Designing an antibody Fv against an acyl carrier protein

The binder covers a largely helical face of an alphaproteobacterial acyl carrier protein, where exposed methionines and other nonpolar side chains lie beside a run of acidic residues. Nothing here is measured in an assay: all structures and effects on binding are model predictions.

Target sequence: MADFQEIVEHIIGHLRKVVPPGTEIAAESRIVGDLGLDSLVVMNFVMALEDDFDVSLTMDSLAKVETVGDLARTLEALTKR

Starting Fv: VH: DVQLQESGPSLVKPSQTLSLTCSVTGDSITSDRWSWIRKFPGNRLEYMGYVSRKGNAYYNPSLKSRISITRDTSKNQYYLDLNSVTTEDTATYYCANFLLSYWGQGTLVTVSA VL: DIVLTQSPATLSVTPGNSVSLSCRASQSVWIRFHWYQQKSHESPRLLIKFASVLESGIPSRFSGSGSGTDFTLSINSVETEDFGMYFCQQADQRPSTFGGGTKLEIK

Co-folded model of the target and the binder:
């Protein structure tokens, strides 16, 4: 079970592959609003996380997620089950 | 290229366990998640479940405690066990990767006395 | 479970004409939505993934559109090899579910 900060760093690692070089990414960054990602890029990113954490990230689970930190909390909660 | 092939009995009696094997070639079974799907007479498809890269399984709740999906990484195979079958389990069974981009040929299993 | 309703159940078309197949989800599935073709005696074949992404090796006359609840598979200039069954799938909520299919047949 990874702690919150480890999950954040993992998410940022995936995001760096798909954002422009030099983009600042932090737990406060909004995945759609700040990082300029379209739906397909977001979906591929979500699927990579599902695979890495062995969880399901449904639309209902993601409805409350805006920031990298929100996503990390969601993943942390799902991996504790 | 990745190829999947189902194997197992074509006839199973009611109340017995239906057991199928999927042999995977062209990739390691640990590099993806692997699914079982079945198609009933009348063209109805049902997603049965999958086994994860870590060896954990997800099961369709409609199959609940009757289903088990496991794998053997040394043989590069994964398995379906469906307990307590009835004639309503008669279907063509497919193995496939998680994204359903590679499918086995399918195997018809008939449940009949 | 999310119910996927495909329409029409059967679609008769003369080769060379274009068609659209519809699939409606009982609730939003974002873009975790896929289209498959199954010809007689064959396994299903993935055509379109994530609502609109053409799978590698699939002819460009196939396209997909939609998001949320209403999805369309379009075939521009149907060829004789395109006849068969078409299924939609949602993979957003567990269990993943399929539509009942549309049969594309020669007119």
């Amino acid at each position: 079970m990874a702690d919150f900060q480890e999950i954040v760093e993992h998410i940022i690692g995936h995001l760096r592959k798909v954002v422009p070089p030099g983009t600042e990414i932090a737990a406060e960054s909004r995945i759609v609003g700040d990082l300029g990602l379209d739906s397909l890029v977001v979906m591929n990113f979500v699927m990579a996380l599902e695979d890495d954490f062995d969880v399901s990230l449904t639309m209902d689970s993601l409805a409350k997620v805006e920031t990298v930190g929100d996503l990390a909390r969601t993943l942390e909660a799902l991996t504790k089950r | 290229d990745v190829q999947l092939q189902e194997s197992g009995p074509s006839l199973v009696k009611p109340s017995q366990t239906l057991s199928l094997t999927c042999s995977v070639t062209g990739d390691s079974i640990t590099s993806d998640r692997w699914s079982w799907i079945r198609k009933f007479p009348g063209n109805r498809l049902e997603y049965m479940g999958y086994v994860s890269r870590k060896g954990n399984a997800y099961y369709n709740p409609s199959l609940k405690s009757r289903i088990s999906i496991t794998r053997d990484t040394s043989k590069n195979q994964y398995y379906l066990d469906l307990n307590s079958v009835t004639t309503e389990d008669t279907a063509t069974y497919y193995c496939a990767n998680f994204l359903l981009s590679y499918w086995g040929q399918g195997t018809l299993v008939t449940v009949s006395a | 479970d999310i119910v996927l309703t495909q329409s029409p159940a059967t679609l008769s078309v003369t080769p060379g004409n274009s068609v659209s197949l519809s699939c409606r989800a009982s609730q939003s599935v974002w873009i975790r939505f896929h289209w498959y073709q199954q010809k007689s005696h064959e396994s299903p074949r993935l055509l379109i993934k994530f609502a609109s992404v053409l799978e590698s090796g699939i002819p460009s006359r196939f396209s997909g559109s939609g998001s949320g609840t209403d999805f369309t598979l379009s075939i521009n200039s149907v060829e004789t090899e395109d006849f068969g069954m078409y299924f939609c799938q949602q993979a957003d909520q567990r269990p993943s579910t399929f539509g009942g299919g549309t049969k594309l047949e020669i007119k």

Binder residues are marked HC (heavy chain) or LC (light chain) and numbered sequentially along each chain; unmarked residues belong to the target. At the start, the HC mainly faces Asp51, Asp52 and Asp54, while the LC covers the nonpolar patch around Leu40, Met43, Met47 and Met59.

1. The first round makes HC Leu99Trp in CDR-H3, where the leucine rests against Met47. The substitution is predicted to hurt binding severely. No reliable binding pose emerges, perhaps because the indole is too bulky for this spot.

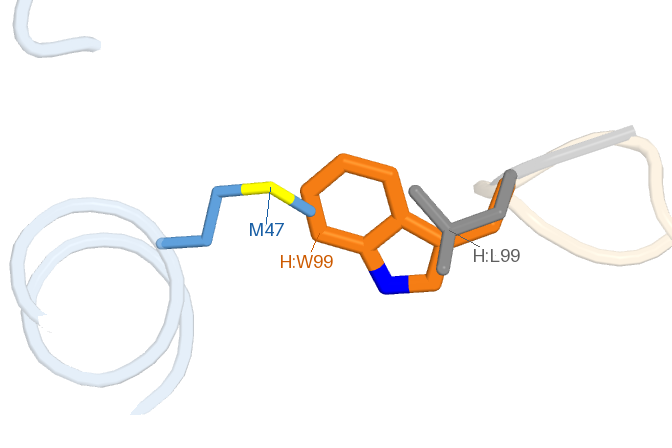
HC Leu99Trp near Met47, overlaid on the earlier pose, with the old side chain gray, the new one orange and target residues blue. Dashes in these pictures mark polar contacts in a single prediction; the text goes by what most predictions agree on, which may be fewer bonds.

2. HC Lys54Asn replaces a CDR-H2 lysine that hydrogen-bonds to the Asp52 backbone and lies against Asp54. Affinity is estimated to be lower than that of the best design so far. The model cannot place the variant with confidence; a short, neutral amide probably serves this acidic loop less well.

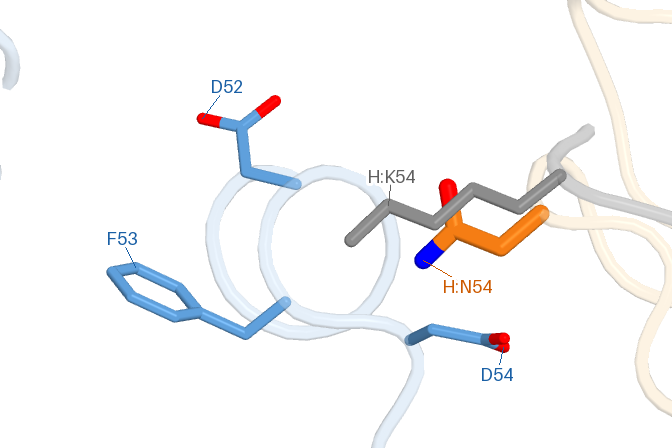
HC Lys54Asn near Asp52, Phe53 and Asp54, overlaid on the earlier pose.

3. HC Arg53Tyr + HC Lys54Asn + LC Arg94Ala replaces, respectively, a salt bridge partner of Asp51, the same lysine, and an arginine touching Ser56. The binder is expected to bind much more loosely. Its pose is uncertain. Removing so much positive charge opposite an acidic surface is a plausible cause, though neither arginine's share is isolated.

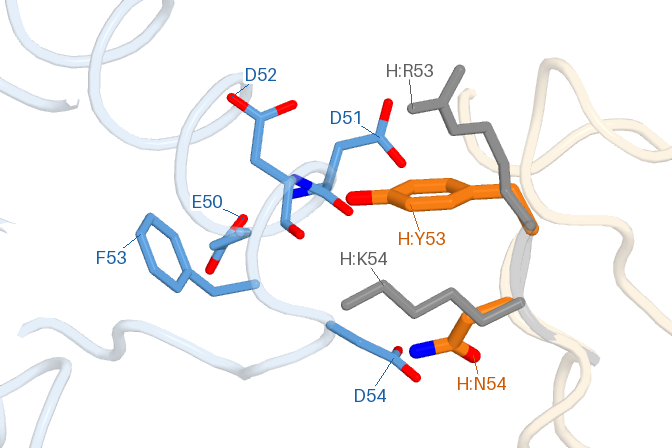
HC Arg53Tyr and HC Lys54Asn beside the stretch from Glu50 to Asp54, overlaid on the earlier pose.

4. LC Phe50Lys changes the CDR-L2 ring that sits on Leu40, Met43 and Met47. In the model, this seems to hurt binding badly. No dependable pose is found. Even on an acidic target, a lysine is probably costly to bury against nonpolar side chains.

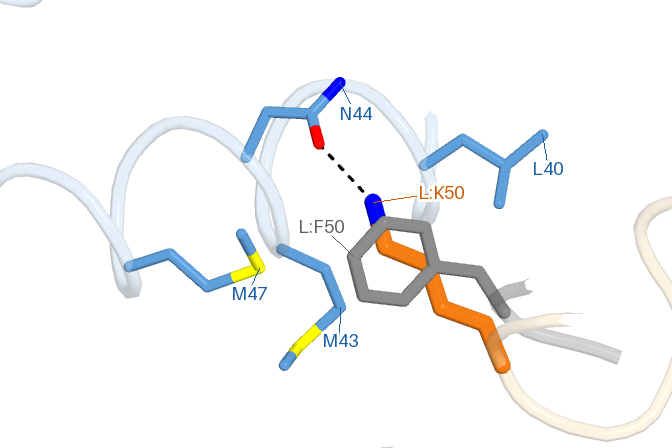
LC Phe50Lys with Leu40, Met43, Asn44 and Met47.

5. HC Lys54Arg returns to the lysine beside Asp52 and Asp54. The variant is predicted to grip more loosely than the best design so far. Arginine keeps the lysine's contacts, and HC Arg33 gains a salt bridge to Glu50, but LC Trp30 leaves Met59 and LC Arg32 loses its hydrogen bond to the Leu57 backbone. Charge alone seems insufficient here; the larger head group may shift the fit.

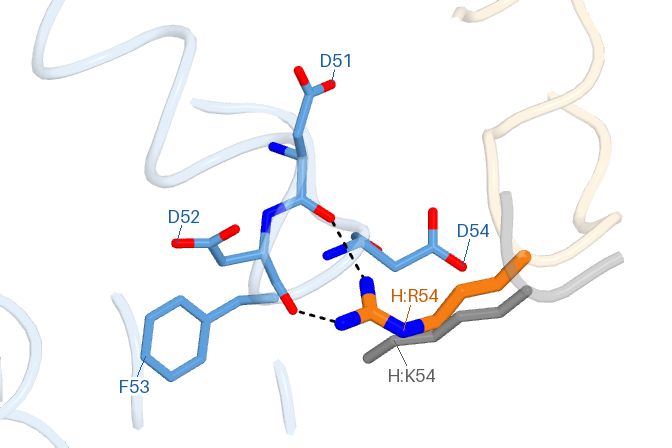
HC Lys54Arg beside the stretch from Asp51 to Asp54.

6. HC Leu99Phe puts another aromatic residue in place of the leucine on Met47. With it, the modelled grip is far worse. As with tryptophan, the pose is unresolved, suggesting little room for a ring.

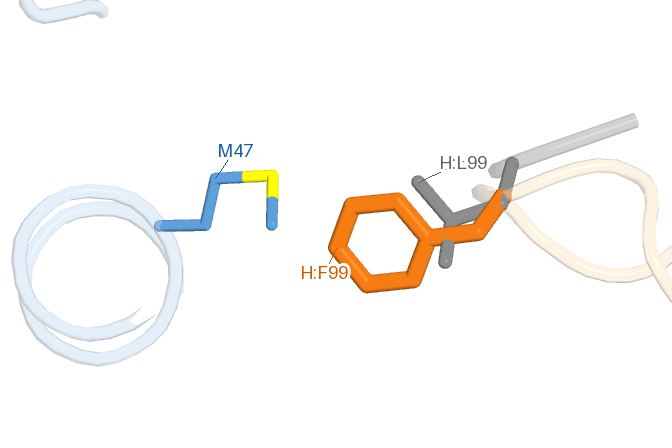
HC Leu99Phe beside Met47.

7. LC Ser28Ala + LC Val29Asp + LC Phe50Glu alters a serine touching Met59, a valine with no stable target contact, and the ring on the nonpolar patch. The combination is computed to harm binding greatly. No trustworthy pose results. A charge replacing LC Phe50 is again a suspect, but the other substitutions may contribute.

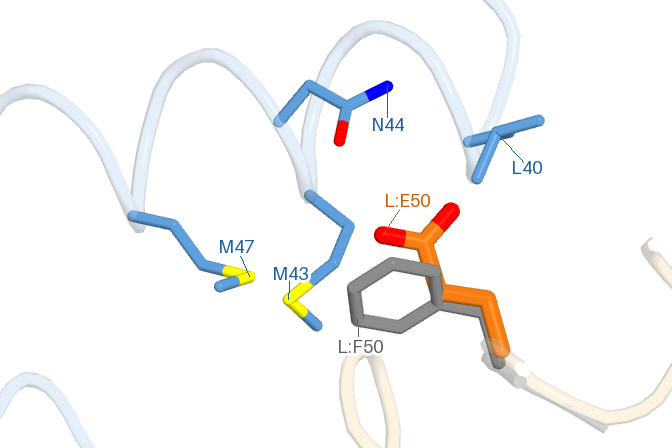
LC Phe50Glu near Leu40, Met43 and Met47, overlaid on the earlier pose.

8. LC Arg32Asn replaces a CDR-L1 arginine that lies on Met43, pairs with Glu50 and hydrogen-bonds to the Leu57 backbone. Estimated affinity falls below that of the best design so far. Asparagine only grazes Met43. HC Arg33 picks up Glu50 and Met47, but CDR-H2 loses its hydrogen bonds to Asp52 and Asp54. The arginine's reach and charge probably help position both chains.

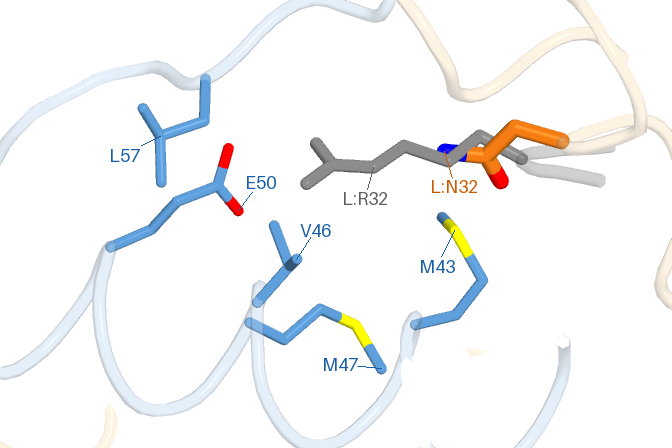
LC Arg32Asn with Met43, Glu50 and Leu57.

9. HC Phe98Arg changes a CDR-H3 residue that makes no lasting contact with the target. The binder is now expected to bind more tightly. The arginine lies along Met47, hydrogen-bonds to its backbone and forms salt bridges with Glu50 and Asp51, although HC Arg33 no longer packs against Asp51. A long hydrocarbon stem with a charged tip seems suited to this border between nonpolar and acidic surfaces. The substitution is carried forward.

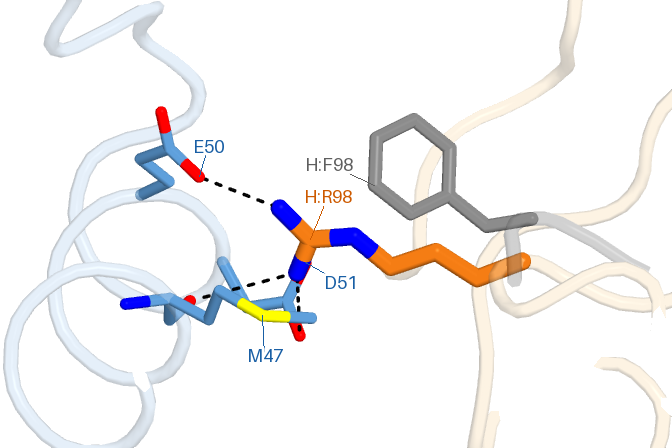
HC Phe98Arg with Met47, Glu50 and Asp51.

10. HC Ser52Arg + LC Phe50Ile + LC Asp92Gln replaces a serine hydrogen-bonded to Asp54, the ring on the nonpolar patch, and an aspartate that touches Thr58 and Met59 and hydrogen-bonds to the Met59 backbone. By prediction, the set seems very damaging to binding. Without a credible pose, the loss cannot be assigned to any one substitution.

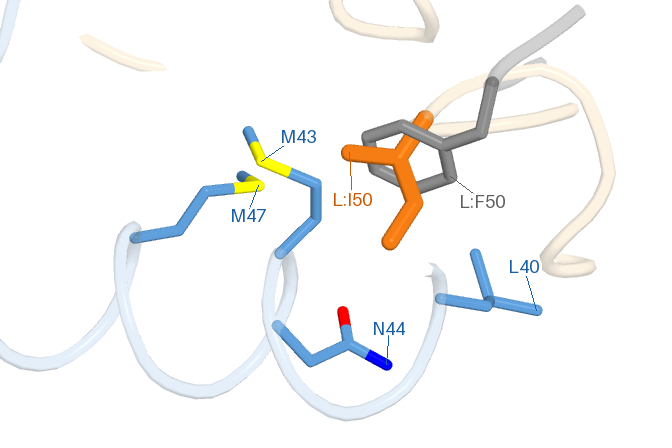
LC Phe50Ile with Leu40, Met43 and Met47.

11. HC Arg53Lys + HC Arg98Trp + LC Asp92Ser changes an arginine now simply resting on Asp51, the newly added arginine, and the aspartate at Thr58 and Met59. The computed grip is looser than that of the best design so far. The lysine forms a salt bridge with Asp51, but tryptophan keeps only the packing on Met47, and serine scarcely reaches its neighbours. The lost polar contacts probably outweigh the gain.

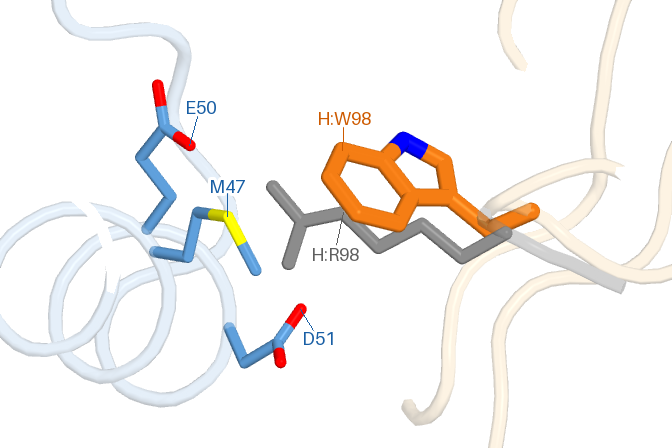
HC Arg98Trp with Met47, Glu50 and Asp51.

12. HC Arg53Lys is next made alone, at the arginine resting on Asp51. With it, the binder is predicted to grip better. Lysine touches the same aspartate, so the contacts do not explain the gain. The result does suggest that the previous round's loss came from the other substitutions. This lysine is kept.

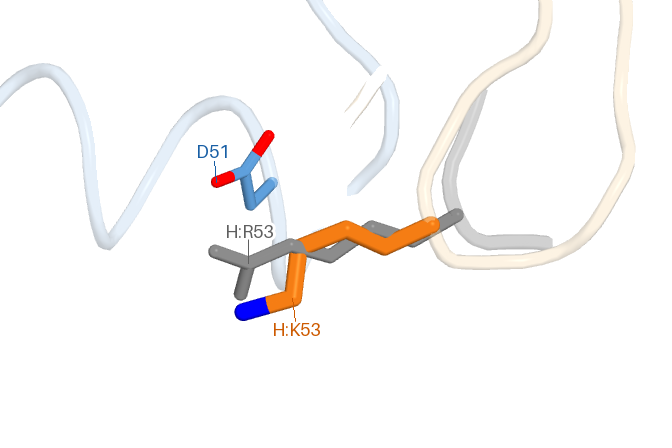
HC Arg53Lys beside Asp51.

13. HC Ile29Val + LC Ala51Val + LC Pro95Asn alters residues with no persistent target contact. Together they are computed to help binding. The new residues also stay clear of the target, while LC Trp30 gains Leu62 and HC Leu99 leaves Met47. The loops may settle differently, but no single substitution can be credited. All three are carried forward.

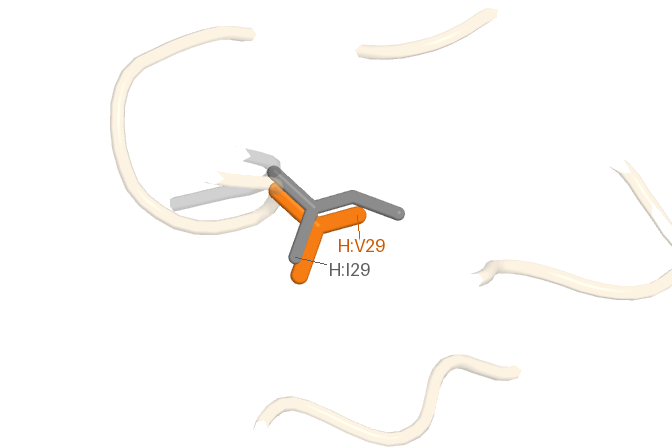
HC Ile29Val, with no target residue near enough to draw.

14. HC Ser52Gly + HC Arg98Lys + LC Arg32Lys replaces the serine bonded to Asp54 and the arginines that pair with Glu50 and lie on Met47. Estimated affinity is far below that of the best design so far. Glycine loses Asp54. HC Lys98 retains Met47 and Asp51 but not Glu50, while LC Lys32 retains Met43 and Glu50 but not Met47 or Leu57. Lysine may be unable to match arginine's spread of hydrogen bonds, though the glycine could also be responsible.

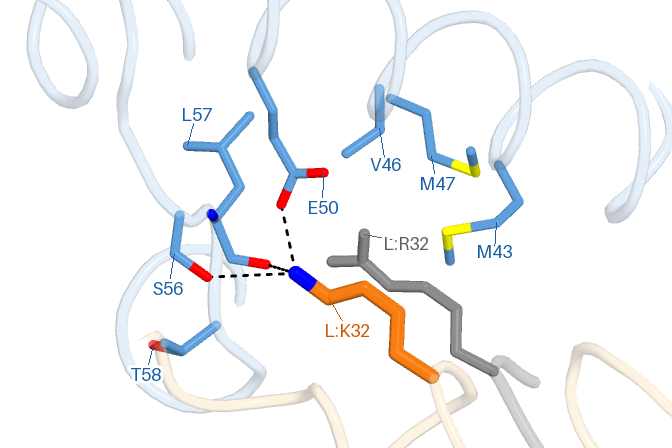
LC Arg32Lys with Met43, Met47, Glu50 and Leu57.

15. LC Asp92Thr changes only the CDR-L3 aspartate at Thr58 and Met59. The binder is expected to bind much more loosely. Threonine makes no sustained contact, and LC Ser28 also loses Met59; added HC packing on Met47 and Asp51 does not compensate. The aspartate's hydrogen bond to the Met59 backbone probably secures this edge, consistent with the glutamine and serine variants.

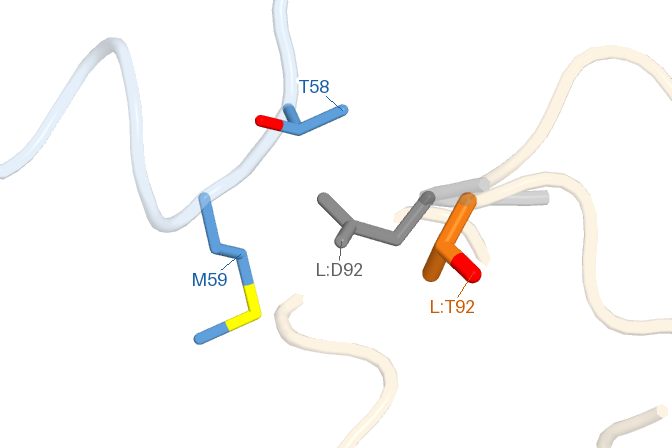
LC Asp92Thr with Thr58 and Met59.

The best design overall comes from round 13 and carries HC Ile29Val + HC Arg53Lys + HC Phe98Arg + LC Ala51Val + LC Pro95Asn. It is predicted to bind far better than the start, with a confidently modelled interface.

Final Fv: VH: DVQLQESGPSLVKPSQTLSLTCSVTGDSVTSDRWSWIRKFPGNRLEYMGYVSKKGNAYYNPSLKSRISITRDTSKNQYYLDLNSVTTEDTATYYCANRLLSYWGQGTLVTVSA VL: DIVLTQSPATLSVTPGNSVSLSCRASQSVWIRFHWYQQKSHESPRLLIKFVSVLESGIPSRFSGSGSGTDFTLSINSVETEDFGMYFCQQADQRNSTFGGGTKLEIK

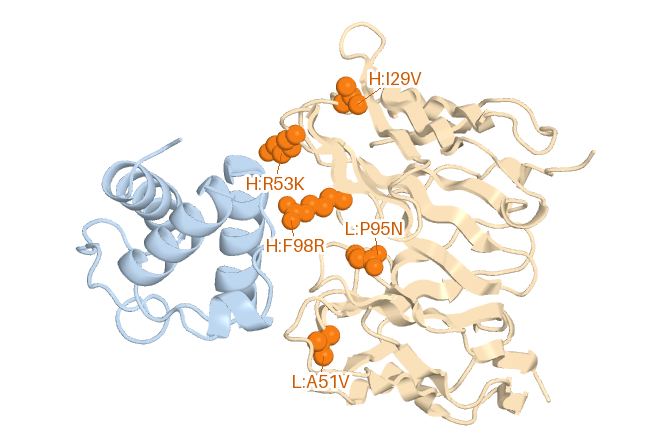
The final complex, with the target pale blue, the binder pale orange and side chains that differ from the start as orange spheres.

Against this target, the predictions favor aromatic cover over the nonpolar patch: LC Phe50 on Leu40, Met43 and Met47, and LC Trp30 on Val42, Met43, Met59 and Leu62. At the acidic border they favor arginines at HC 98 and LC 32, which can lie on methionine while reaching carboxylates and backbone. Lysine is preferred to arginine at HC 53 and HC 54. HC Ser52 and HC Asn56 supply hydrogen bonds to Asp54, and LC Asp92 holds the Met59 backbone. The predictions argue against aromatic rings at HC 99, charge at LC 50, a short neutral residue at LC 32 or HC 54, and replacing LC Asp92.